Substitutions in a minibinder against the TRIP12 HECT domain

A phenylalanine on a target helix lay at the heart of this binding site, surrounded by side chains from an 85-residue minibinder. The target was the HECT domain of the rat E3 ubiquitin-protein ligase TRIP12. All structures and outcomes here were computed, and none was measured.

Target sequence: PDHGYTHDSRAVKFLFEILSSFDNEQQRLFLQFVTGSPRLPVGGFRSLNPPLTIVRKTFESTENPDDFLPSVMTCVNYLKLPDYSSIEIMRDKLLIAAREGQQSFHLS

Starting binder: SKRERRMDEIMAKVEAILANSENITIEEVKELLRLMKELEKLIRKEMEEEAENEKPLTFTARQLRFFIYKEKSKRLLRRLEAKAQ

The predicted pose of the binder on its target:
């Protein structure tokens, strides 16, 4: 069954609006989150390889997607994105997830 | 390819206009809209060719940048409309 997004999906529209608003630090955090790379690629989004894949993160019928963070499969540049109810929730959750990923590099 | 080179050329021009948009002229707005329209046609053709097989929603670096620039252009136009009020 198709559990994915299309170019017209609400979540995809939210995502691009958010990405377009990111400053340099937020862009760096997002790219590091998706790729798993500890350093910013030269050219930012220009150098992204392999392509970014966006999949819908699925939940049990009793769970609210708004309560969950996005997750990644860094070896393939997959972003598992909940179908959030608002752009503001998506923005907050994306930045929290990206920041938590950066903190993982600092654990001893 | 020739199409890829044209898209890269257009993206460089769009990026330059958006980077200097604080005092954007009417001529620059018209050029931005013309460039984005041409770029969208090329990007959609590329995506159409890729979608002939069922696969998850994937964005190359070029496609990702296009959709980001599209949103930046929309934000710029909204800002200019509000300024005219």

The target's Phe16 formed a hydrophobic surface with Leu19, Phe45, Leu52 and Ile54, bordered by His7, Glu17, Ser20 and Arg46. A binder loop carrying Leu57 and Phe59 made backbone hydrogen bonds along one edge, while the binder's third helix covered the middle. Each step substituted binder residues in the baseline, the best design up to that point.

Step 1 changed phenylalanine 67 to valine, glutamate 71 to leucine and arginine 75 to tyrosine, all in the third helix. On the target, Phe67 had touched His7 and Phe16, Glu71 had touched Phe16 and Glu17, and Arg75 had hydrogen-bonded to Glu17 and Ser20. The predicted effect was strongly negative. No reliable pose emerged, though losing aromatic packing and hydrogen bonds together was a plausible cause.

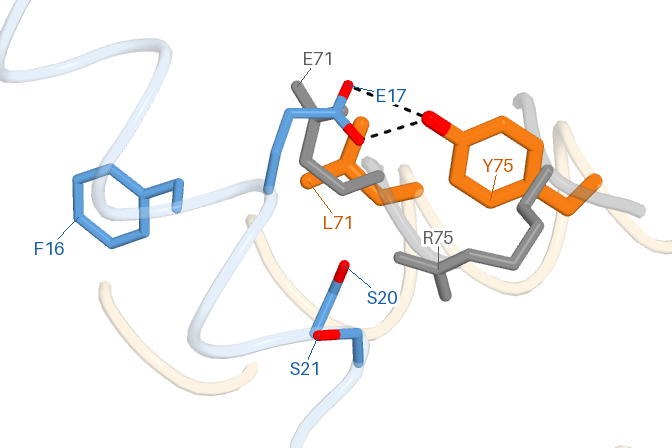
Glutamate 71 to leucine and arginine 75 to tyrosine near target Phe16, Glu17 and Ser20, with old side chains gray, new ones orange and target residues blue. Here and below, any dashes link polar atoms that lie close in one sampled model; a bond that most other predictions lack is treated as absent in the text.

Step 2 changed threonine 58 to phenylalanine and isoleucine 68 to valine. In the loop, Thr58 had touched target Pro51 and hydrogen-bonded to Thr53; in the third helix, Ile68 had met target Phe16, Leu19, Ser20 and Phe45. Predicted affinity increased, and this became the baseline. Phe58 lay against target Pro51 and Thr53, while Val68 kept only Phe16 and Ser20. The ring's broader surface may have outweighed the lost contacts.

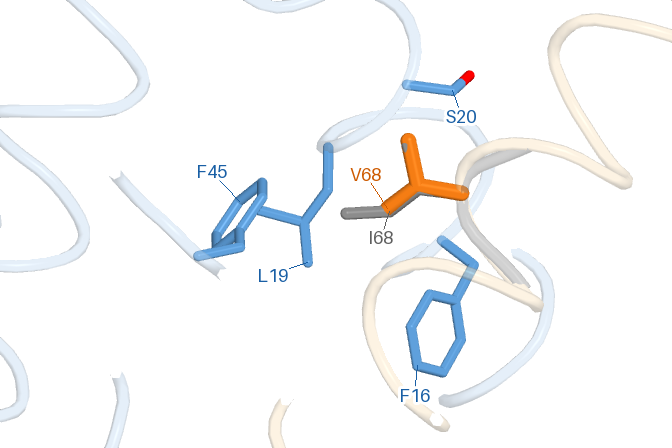
Isoleucine 68 to valine beside target Phe16, Leu19, Ser20 and Phe45.

Step 3 combined methionine 47 to threonine, threonine 60 to methionine and alanine 61 to phenylalanine. These residues, in the second helix, loop and third helix, had touched target His7, Pro51 and Arg46, respectively. The variant scored far below the baseline and could not be placed with confidence. Possibly a ring was too bulky for the space alanine had occupied.

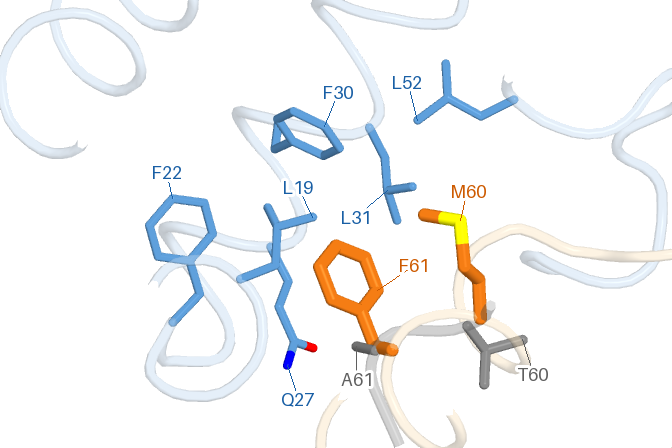
Alanine 61 to phenylalanine and threonine 60 to methionine, with the baseline overlaid on the variant's pose, near target Leu19, Phe22 and Phe30.

Step 4 changed lysine 30 to isoleucine, phenylalanine 58 to threonine and phenylalanine 67 to tyrosine. Lys30, in the second helix, had no lasting contact; Phe58 had covered target Pro51 and Thr53, and Phe67 target His7 and Phe16. The set was predicted to be strongly deleterious. Thr58 regained its hydrogen bond and Tyr67 kept the same partners, but binder Arg65 lost target Phe45 and Arg75 its bond to target Glu17. These modest shifts did not fully explain the drop.

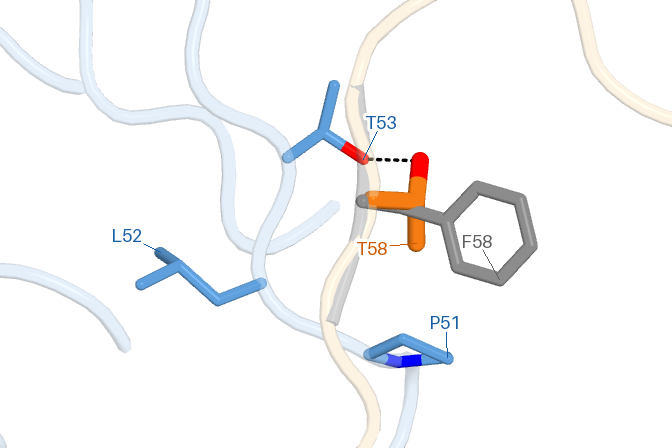
Phenylalanine 58 to threonine beside target Pro51, Leu52 and Thr53.

Step 5 paired phenylalanine 58 to asparagine with valine 68 to isoleucine. Phe58 had rested on target Pro51 and Thr53, and Val68 on target Phe16 and Ser20. Predicted affinity decreased. Asn58 kept the ring's partners, Ile68 met target Leu19, Ser20 and Phe45, and binder Arg65 lost Phe45. Less nonpolar surface at position 58 may have contributed.

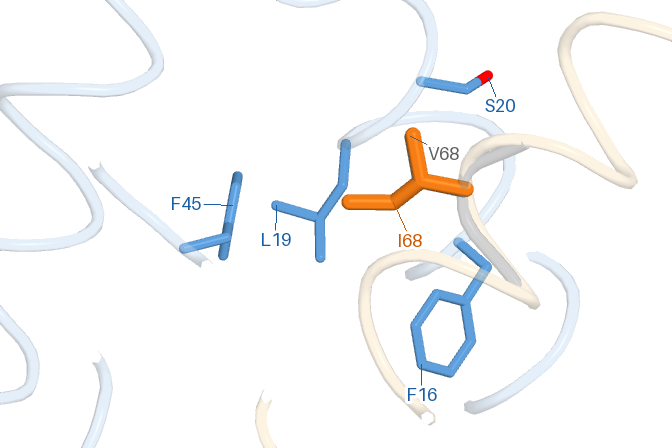
Valine 68 to isoleucine among target Phe16, Leu19, Ser20 and Phe45.

Step 6 changed glutamate 15 to aspartate, leucine 57 to serine and arginine 65 to glutamate. Glu15, in the first helix, had formed a salt bridge with target Arg46, Leu57 had nestled among target Tyr5, Thr6, His7 and Val12, and Arg65 had leaned on target Phe45 and Arg46. Predicted affinity fell sharply, and the pose was uncertain. Losing the leucine's packing may have outweighed any relief of repulsion between the arginines.

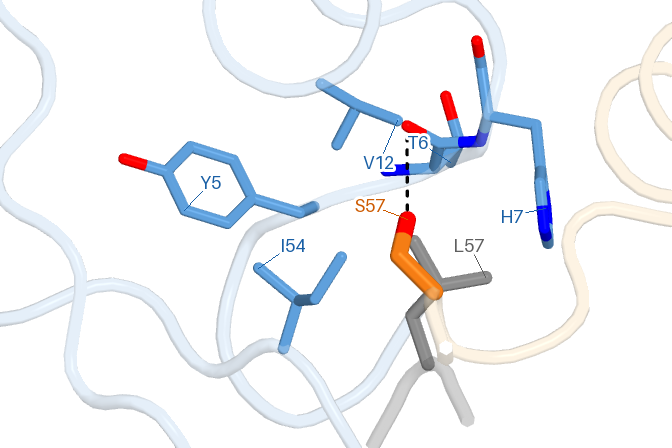
Leucine 57 to serine near target Tyr5, Thr6, His7 and Val12.

Step 7 introduced glutamate 15 to tryptophan, leucine 57 to tryptophan and leucine 64 to glycine. Glu15 and Leu57 had the contacts just described, while Leu64, in the third helix, had sat against target Phe16, Phe45 and Leu52. The predicted effect was large and negative, with no dependable binding mode. Glycine probably emptied a hydrophobic site and loosened the helix, and either tryptophan could have added crowding.

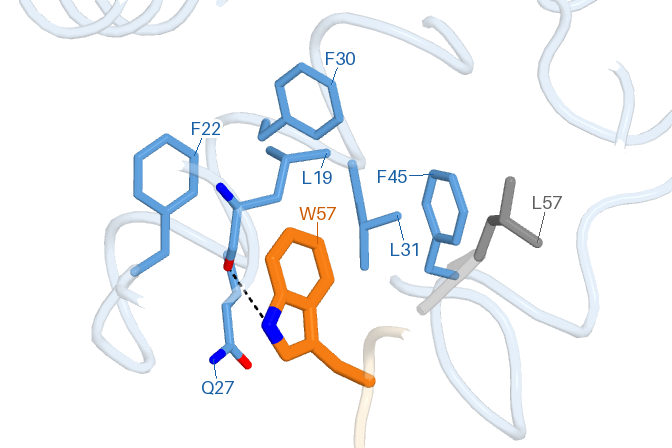
Leucine 57 to tryptophan, with the baseline overlaid on the variant's pose, near target Leu19, Phe22, Phe30 and Phe45.

Step 8 changed phenylalanine 58 to asparagine, leucine 64 to valine and valine 68 to isoleucine. On the target, Phe58 had touched Pro51 and Thr53, Leu64 had touched Phe16, Phe45 and Leu52, and Val68 had touched Phe16 and Ser20. The variant scored slightly above the baseline and replaced it. Asn58 and Val64 kept their predecessors' partners, Ile68 traded target Phe16 for Leu19 and Phe45, and binder Phe59 reached target Val12. Only Val64 distinguished this from step 5, so valine was favored in this background, perhaps because it let neighboring side chains settle closer.

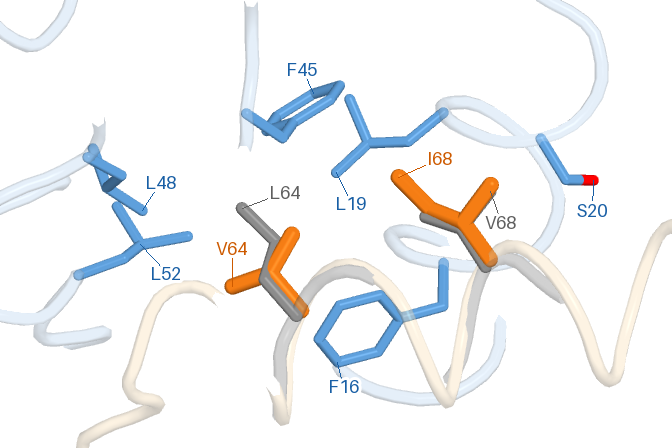
Leucine 64 to valine and valine 68 to isoleucine against target Phe16, Leu19, Phe45 and Leu52.

Step 9 combined glutamate 9 to lysine, asparagine 58 to threonine and valine 64 to leucine. Glu9, in the first helix, had no regular partner; Asn58 had touched target Pro51 and Thr53, and Val64 target Phe16, Phe45 and Leu52. The combination was predicted to be deleterious. Leu64 missed target Leu52, and binder Leu57 and Phe59 both lost target Val12, again suggesting that valine seated the loop better.

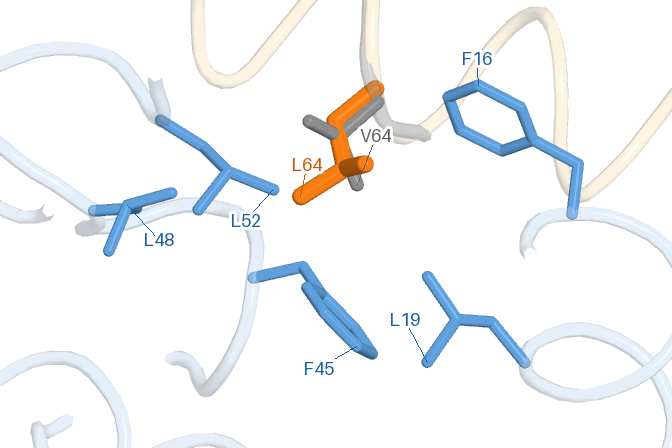
Valine 64 to leucine among target Phe16, Phe45, Leu48 and Leu52.

Step 10 changed asparagine 58 to serine and arginine 75 to alanine. Asn58 had lain on target Pro51 and Thr53, while Arg75 had hydrogen-bonded to target Ser20 and touched Ser21. The variant scored below the baseline. Ser58 retained only Thr53 and Ala75 made no lasting contact, so both were probably too short to do the same work.

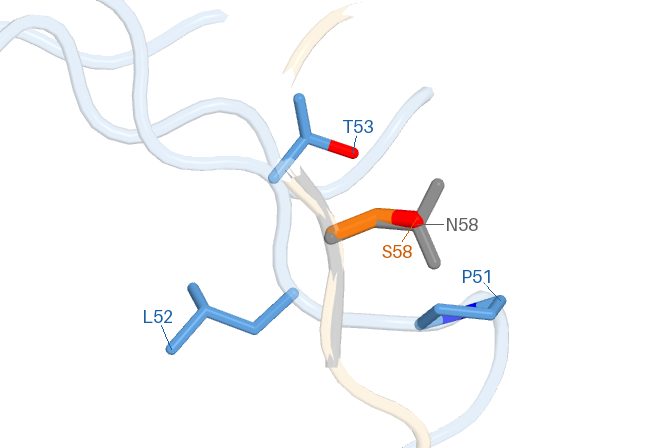
Asparagine 58 to serine beside target Pro51, Leu52 and Thr53.

Step 11 brought together phenylalanine 59 to methionine, alanine 61 to valine and glutamate 71 to tyrosine. On the target, Phe59 had contacted His7, Val12, Phe16 and Ile54, Ala61 had met Arg46 and Leu48, and Glu71 had met Phe16, Glu17 and Ser20. Predicted affinity decreased greatly. Without a trustworthy pose, loss of the loop's ring and crowding at position 61 remained only candidate explanations.

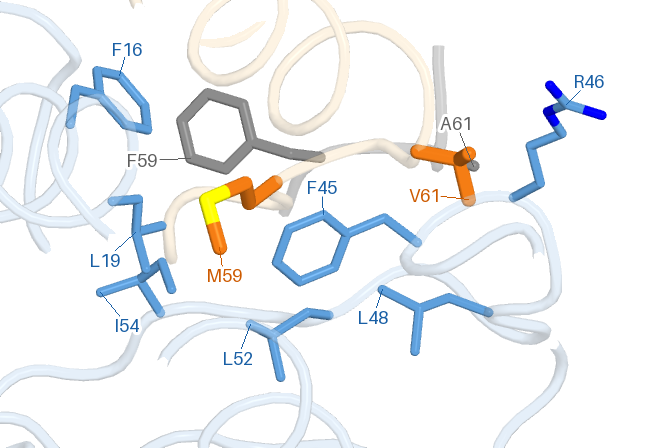
Phenylalanine 59 to methionine and alanine 61 to valine near target Phe16, Arg46, Leu48 and Ile54.

Step 12 changed phenylalanine 59 to tryptophan and phenylalanine 67 to isoleucine. Both rings had pressed on target Phe16. The pair was predicted to be highly deleterious, and the binder's placement was unresolved. Since both replacements were hydrophobic, shape probably mattered here as well as nonpolar character.

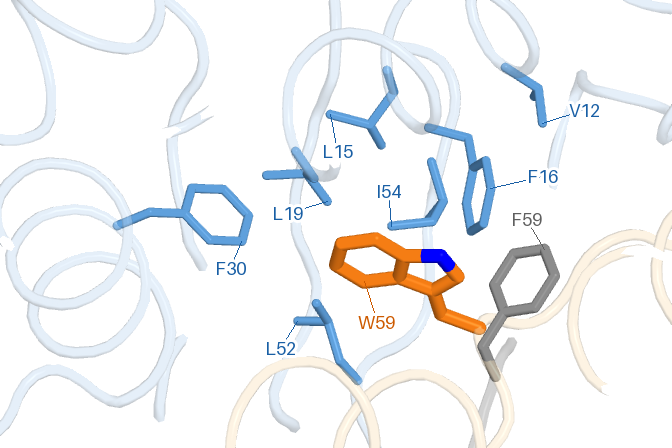
Phenylalanine 59 to tryptophan among target Val12, Phe16, Leu52 and Ile54.

Step 13 changed leucine 57 to alanine, phenylalanine 59 to threonine and lysine 72 to histidine. The loop residues had shared target His7 and Val12, and Lys72, in the third helix, had touched target Ser20. The design scored far below the baseline, with no convincing pose. Shrinking both loop side chains likely removed much of the buried surface.

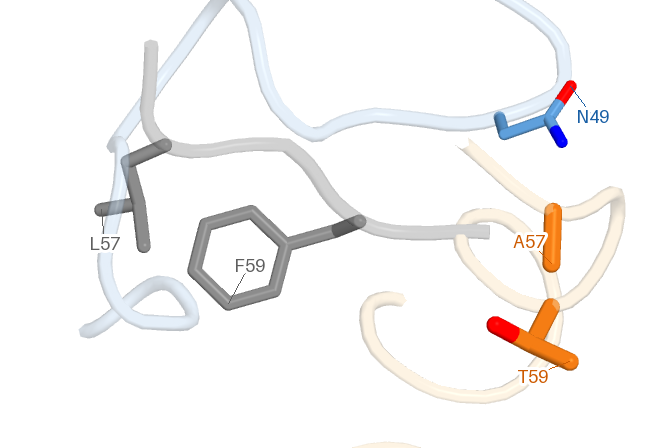
Leucine 57 to alanine and phenylalanine 59 to threonine, with the baseline overlaid on the variant's pose, near target Asn49.

Step 14 combined arginine 65 to tryptophan, phenylalanine 67 to histidine and isoleucine 68 to alanine. Arg65 had touched target Phe45 and Arg46, Phe67 target Phe16, and Ile68 target Leu19, Ser20 and Phe45. The predicted effect was strongly negative. The complex was too uncertain to interpret, but histidine and alanine plausibly left the hydrophobic surface poorly covered.

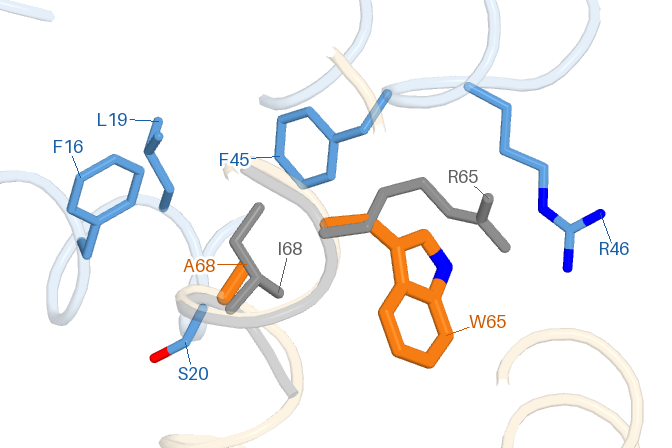
Isoleucine 68 to alanine and arginine 65 to tryptophan beside target Leu19, Ser20, Phe45 and Arg46.

Step 15 changed alanine 12 to glutamate, alanine 61 to serine and glutamate 71 to threonine. Ala12, in the first helix, had no stable contact; Ala61 had touched target Arg46 and Leu48, and Glu71 target Phe16, Glu17 and Ser20. Predicted affinity dropped steeply. Glu12 took over binder Glu15's salt bridge to target Arg46, Ser61 hydrogen-bonded to the target backbone at Phe45 and Arg46, and Thr71 lost Phe16. Binder Arg75 also gained a salt bridge to target Glu17. The new polar contacts may not have repaid the cost of shedding water.

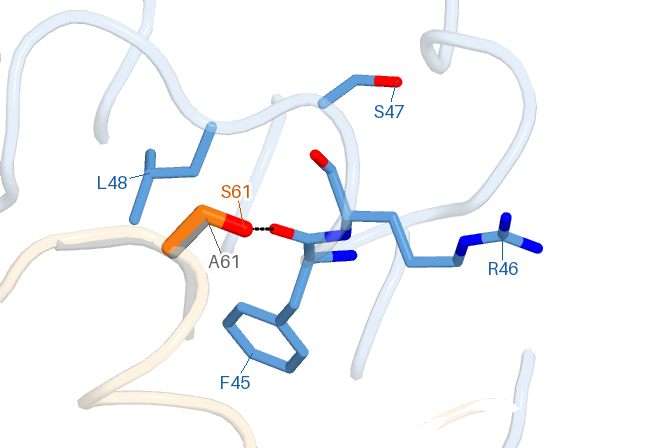
Alanine 61 to serine next to target Phe45, Arg46, Ser47 and Leu48.

Step 16 paired leucine 57 to lysine with threonine 60 to methionine. Leu57 had fitted against target Tyr5, Thr6, His7 and Val12, whereas Thr60 had only grazed target Pro51. The variant scored far below the baseline. Lys57 kept just Thr6 and lost the backbone hydrogen bond to target Ile54, while Met60 stayed marginal. A charge in the leucine's niche was the likelier cause.

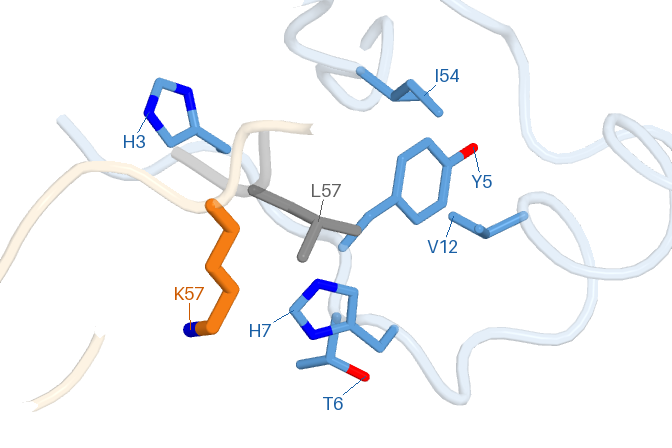
Leucine 57 to lysine near target Tyr5, Thr6, His7, Val12 and Ile54.

Step 17 changed glutamate 71 to asparagine, serine 73 to threonine and leucine 77 to valine, all in the third helix. Only Glu71 had steadily touched the target, at Phe16, Ser20 and the like-charged Glu17. The set was predicted to be slightly beneficial and became the baseline. Asn71 touched only Glu17, and the other two stayed off the interface. Reduced repulsion may have helped, although it was not isolated, and neutral residues at 71 had not rescued earlier combinations.

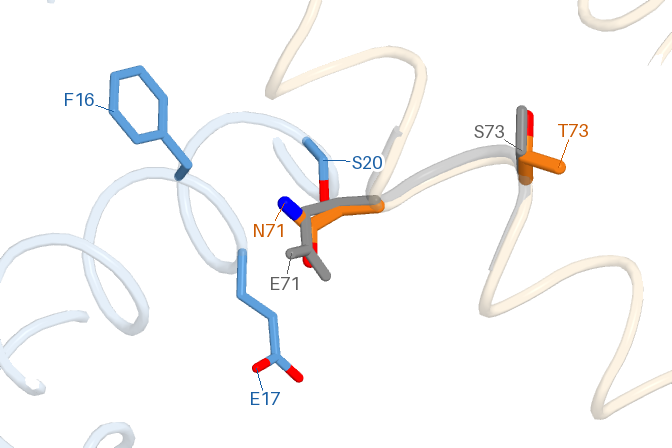
Glutamate 71 to asparagine and serine 73 to threonine, with target Phe16, Glu17 and Ser20.

Step 18 combined valine 64 to alanine, asparagine 71 to threonine and lysine 72 to methionine. Val64 had contacted target Phe16, Phe45 and Leu52, Asn71 target Glu17, and Lys72 target Ser20. Predicted affinity decreased sharply. Ala64 reached only Phe45, Thr71 met Glu17 and Ser20, and Met72 merely brushed Ser20. Alanine was probably too small, though binder Arg75 also lost packing against target Ser20 and Ser21.

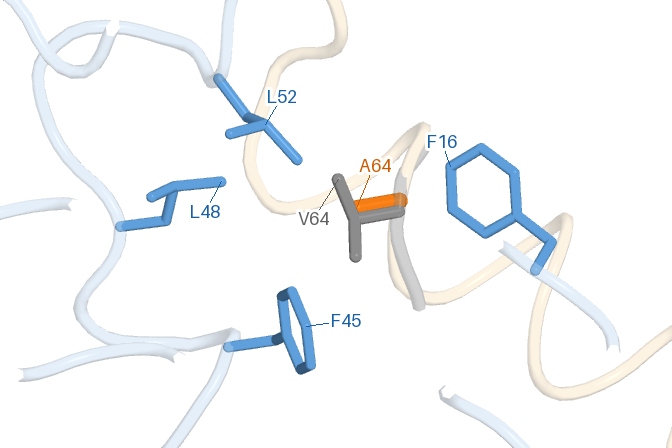
Valine 64 to alanine among target Phe16, Phe45, Leu48 and Leu52.

Step 19 changed the binder's serine 21 to proline, asparagine 58 to threonine and valine 64 to leucine. The serine had sat in a loop off the interface; Asn58 had touched target Pro51 and Thr53, and Val64 target Phe16, Phe45 and Leu52. The predicted effect was strongly negative. Thr58 hydrogen-bonded to Thr53, but Leu64 lost Leu52, as in step 9. The contacts did not explain the larger penalty, which might have reflected strain from proline.

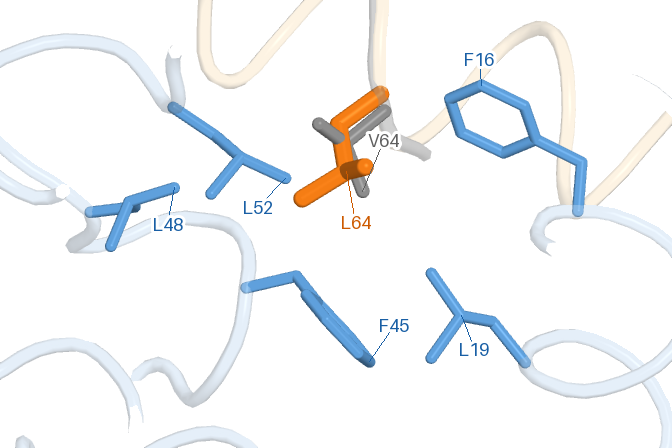
Valine 64 to leucine against target Phe16, Leu19, Phe45 and Leu52.

The best design was that of step 17, which scored far above the start and had a confidently predicted interface. Its net substitutions were threonine 58 to asparagine, leucine 64 to valine, glutamate 71 to asparagine, serine 73 to threonine and leucine 77 to valine.

Final binder: SKRERRMDEIMAKVEAILANSENITIEEVKELLRLMKELEKLIRKEMEEEAENEKPLNFTARQVRFFIYKNKTKRLVRRLEAKAQ

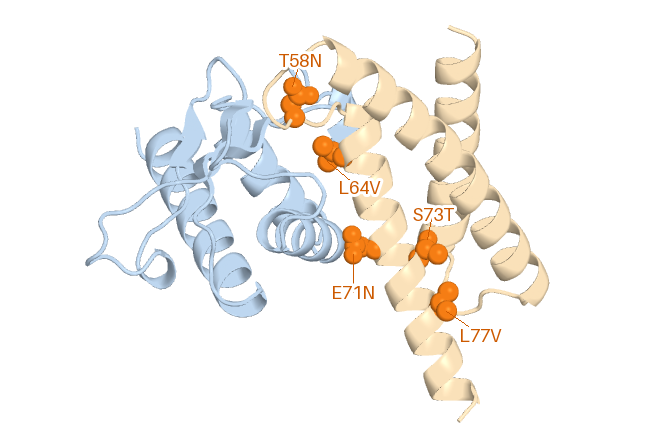
The whole final complex, with the target pale blue, the binder pale orange and side chains that differ from the start as orange spheres.

The predictions favored a binder loop with leucine at 57 and phenylalanine at 59, packed around target His7 and bonded through the backbone to target Ile54 and Leu52. Between them, phenylalanine or asparagine served at 58, depending on the background. Over target Phe16 and Phe45, they favored a closely fitted helix face: valine at 64 rather than leucine or alanine, phenylalanine at 67, and isoleucine or valine at 68. At the rim, the best design had a small alanine at 61, Glu15 paired with target Arg46, a neutral asparagine at 71 beside target Glu17, and Arg75 hydrogen-bonded to target Ser20.

Because substitutions came in groups, most individual preferences remained inferences. Taken together, the predictions argued against polar or very differently sized residues at binder positions 57 and 59, replacing the rings that met target Phe16, enlarging position 61, and trading hydrophobic fit for extra polar contacts.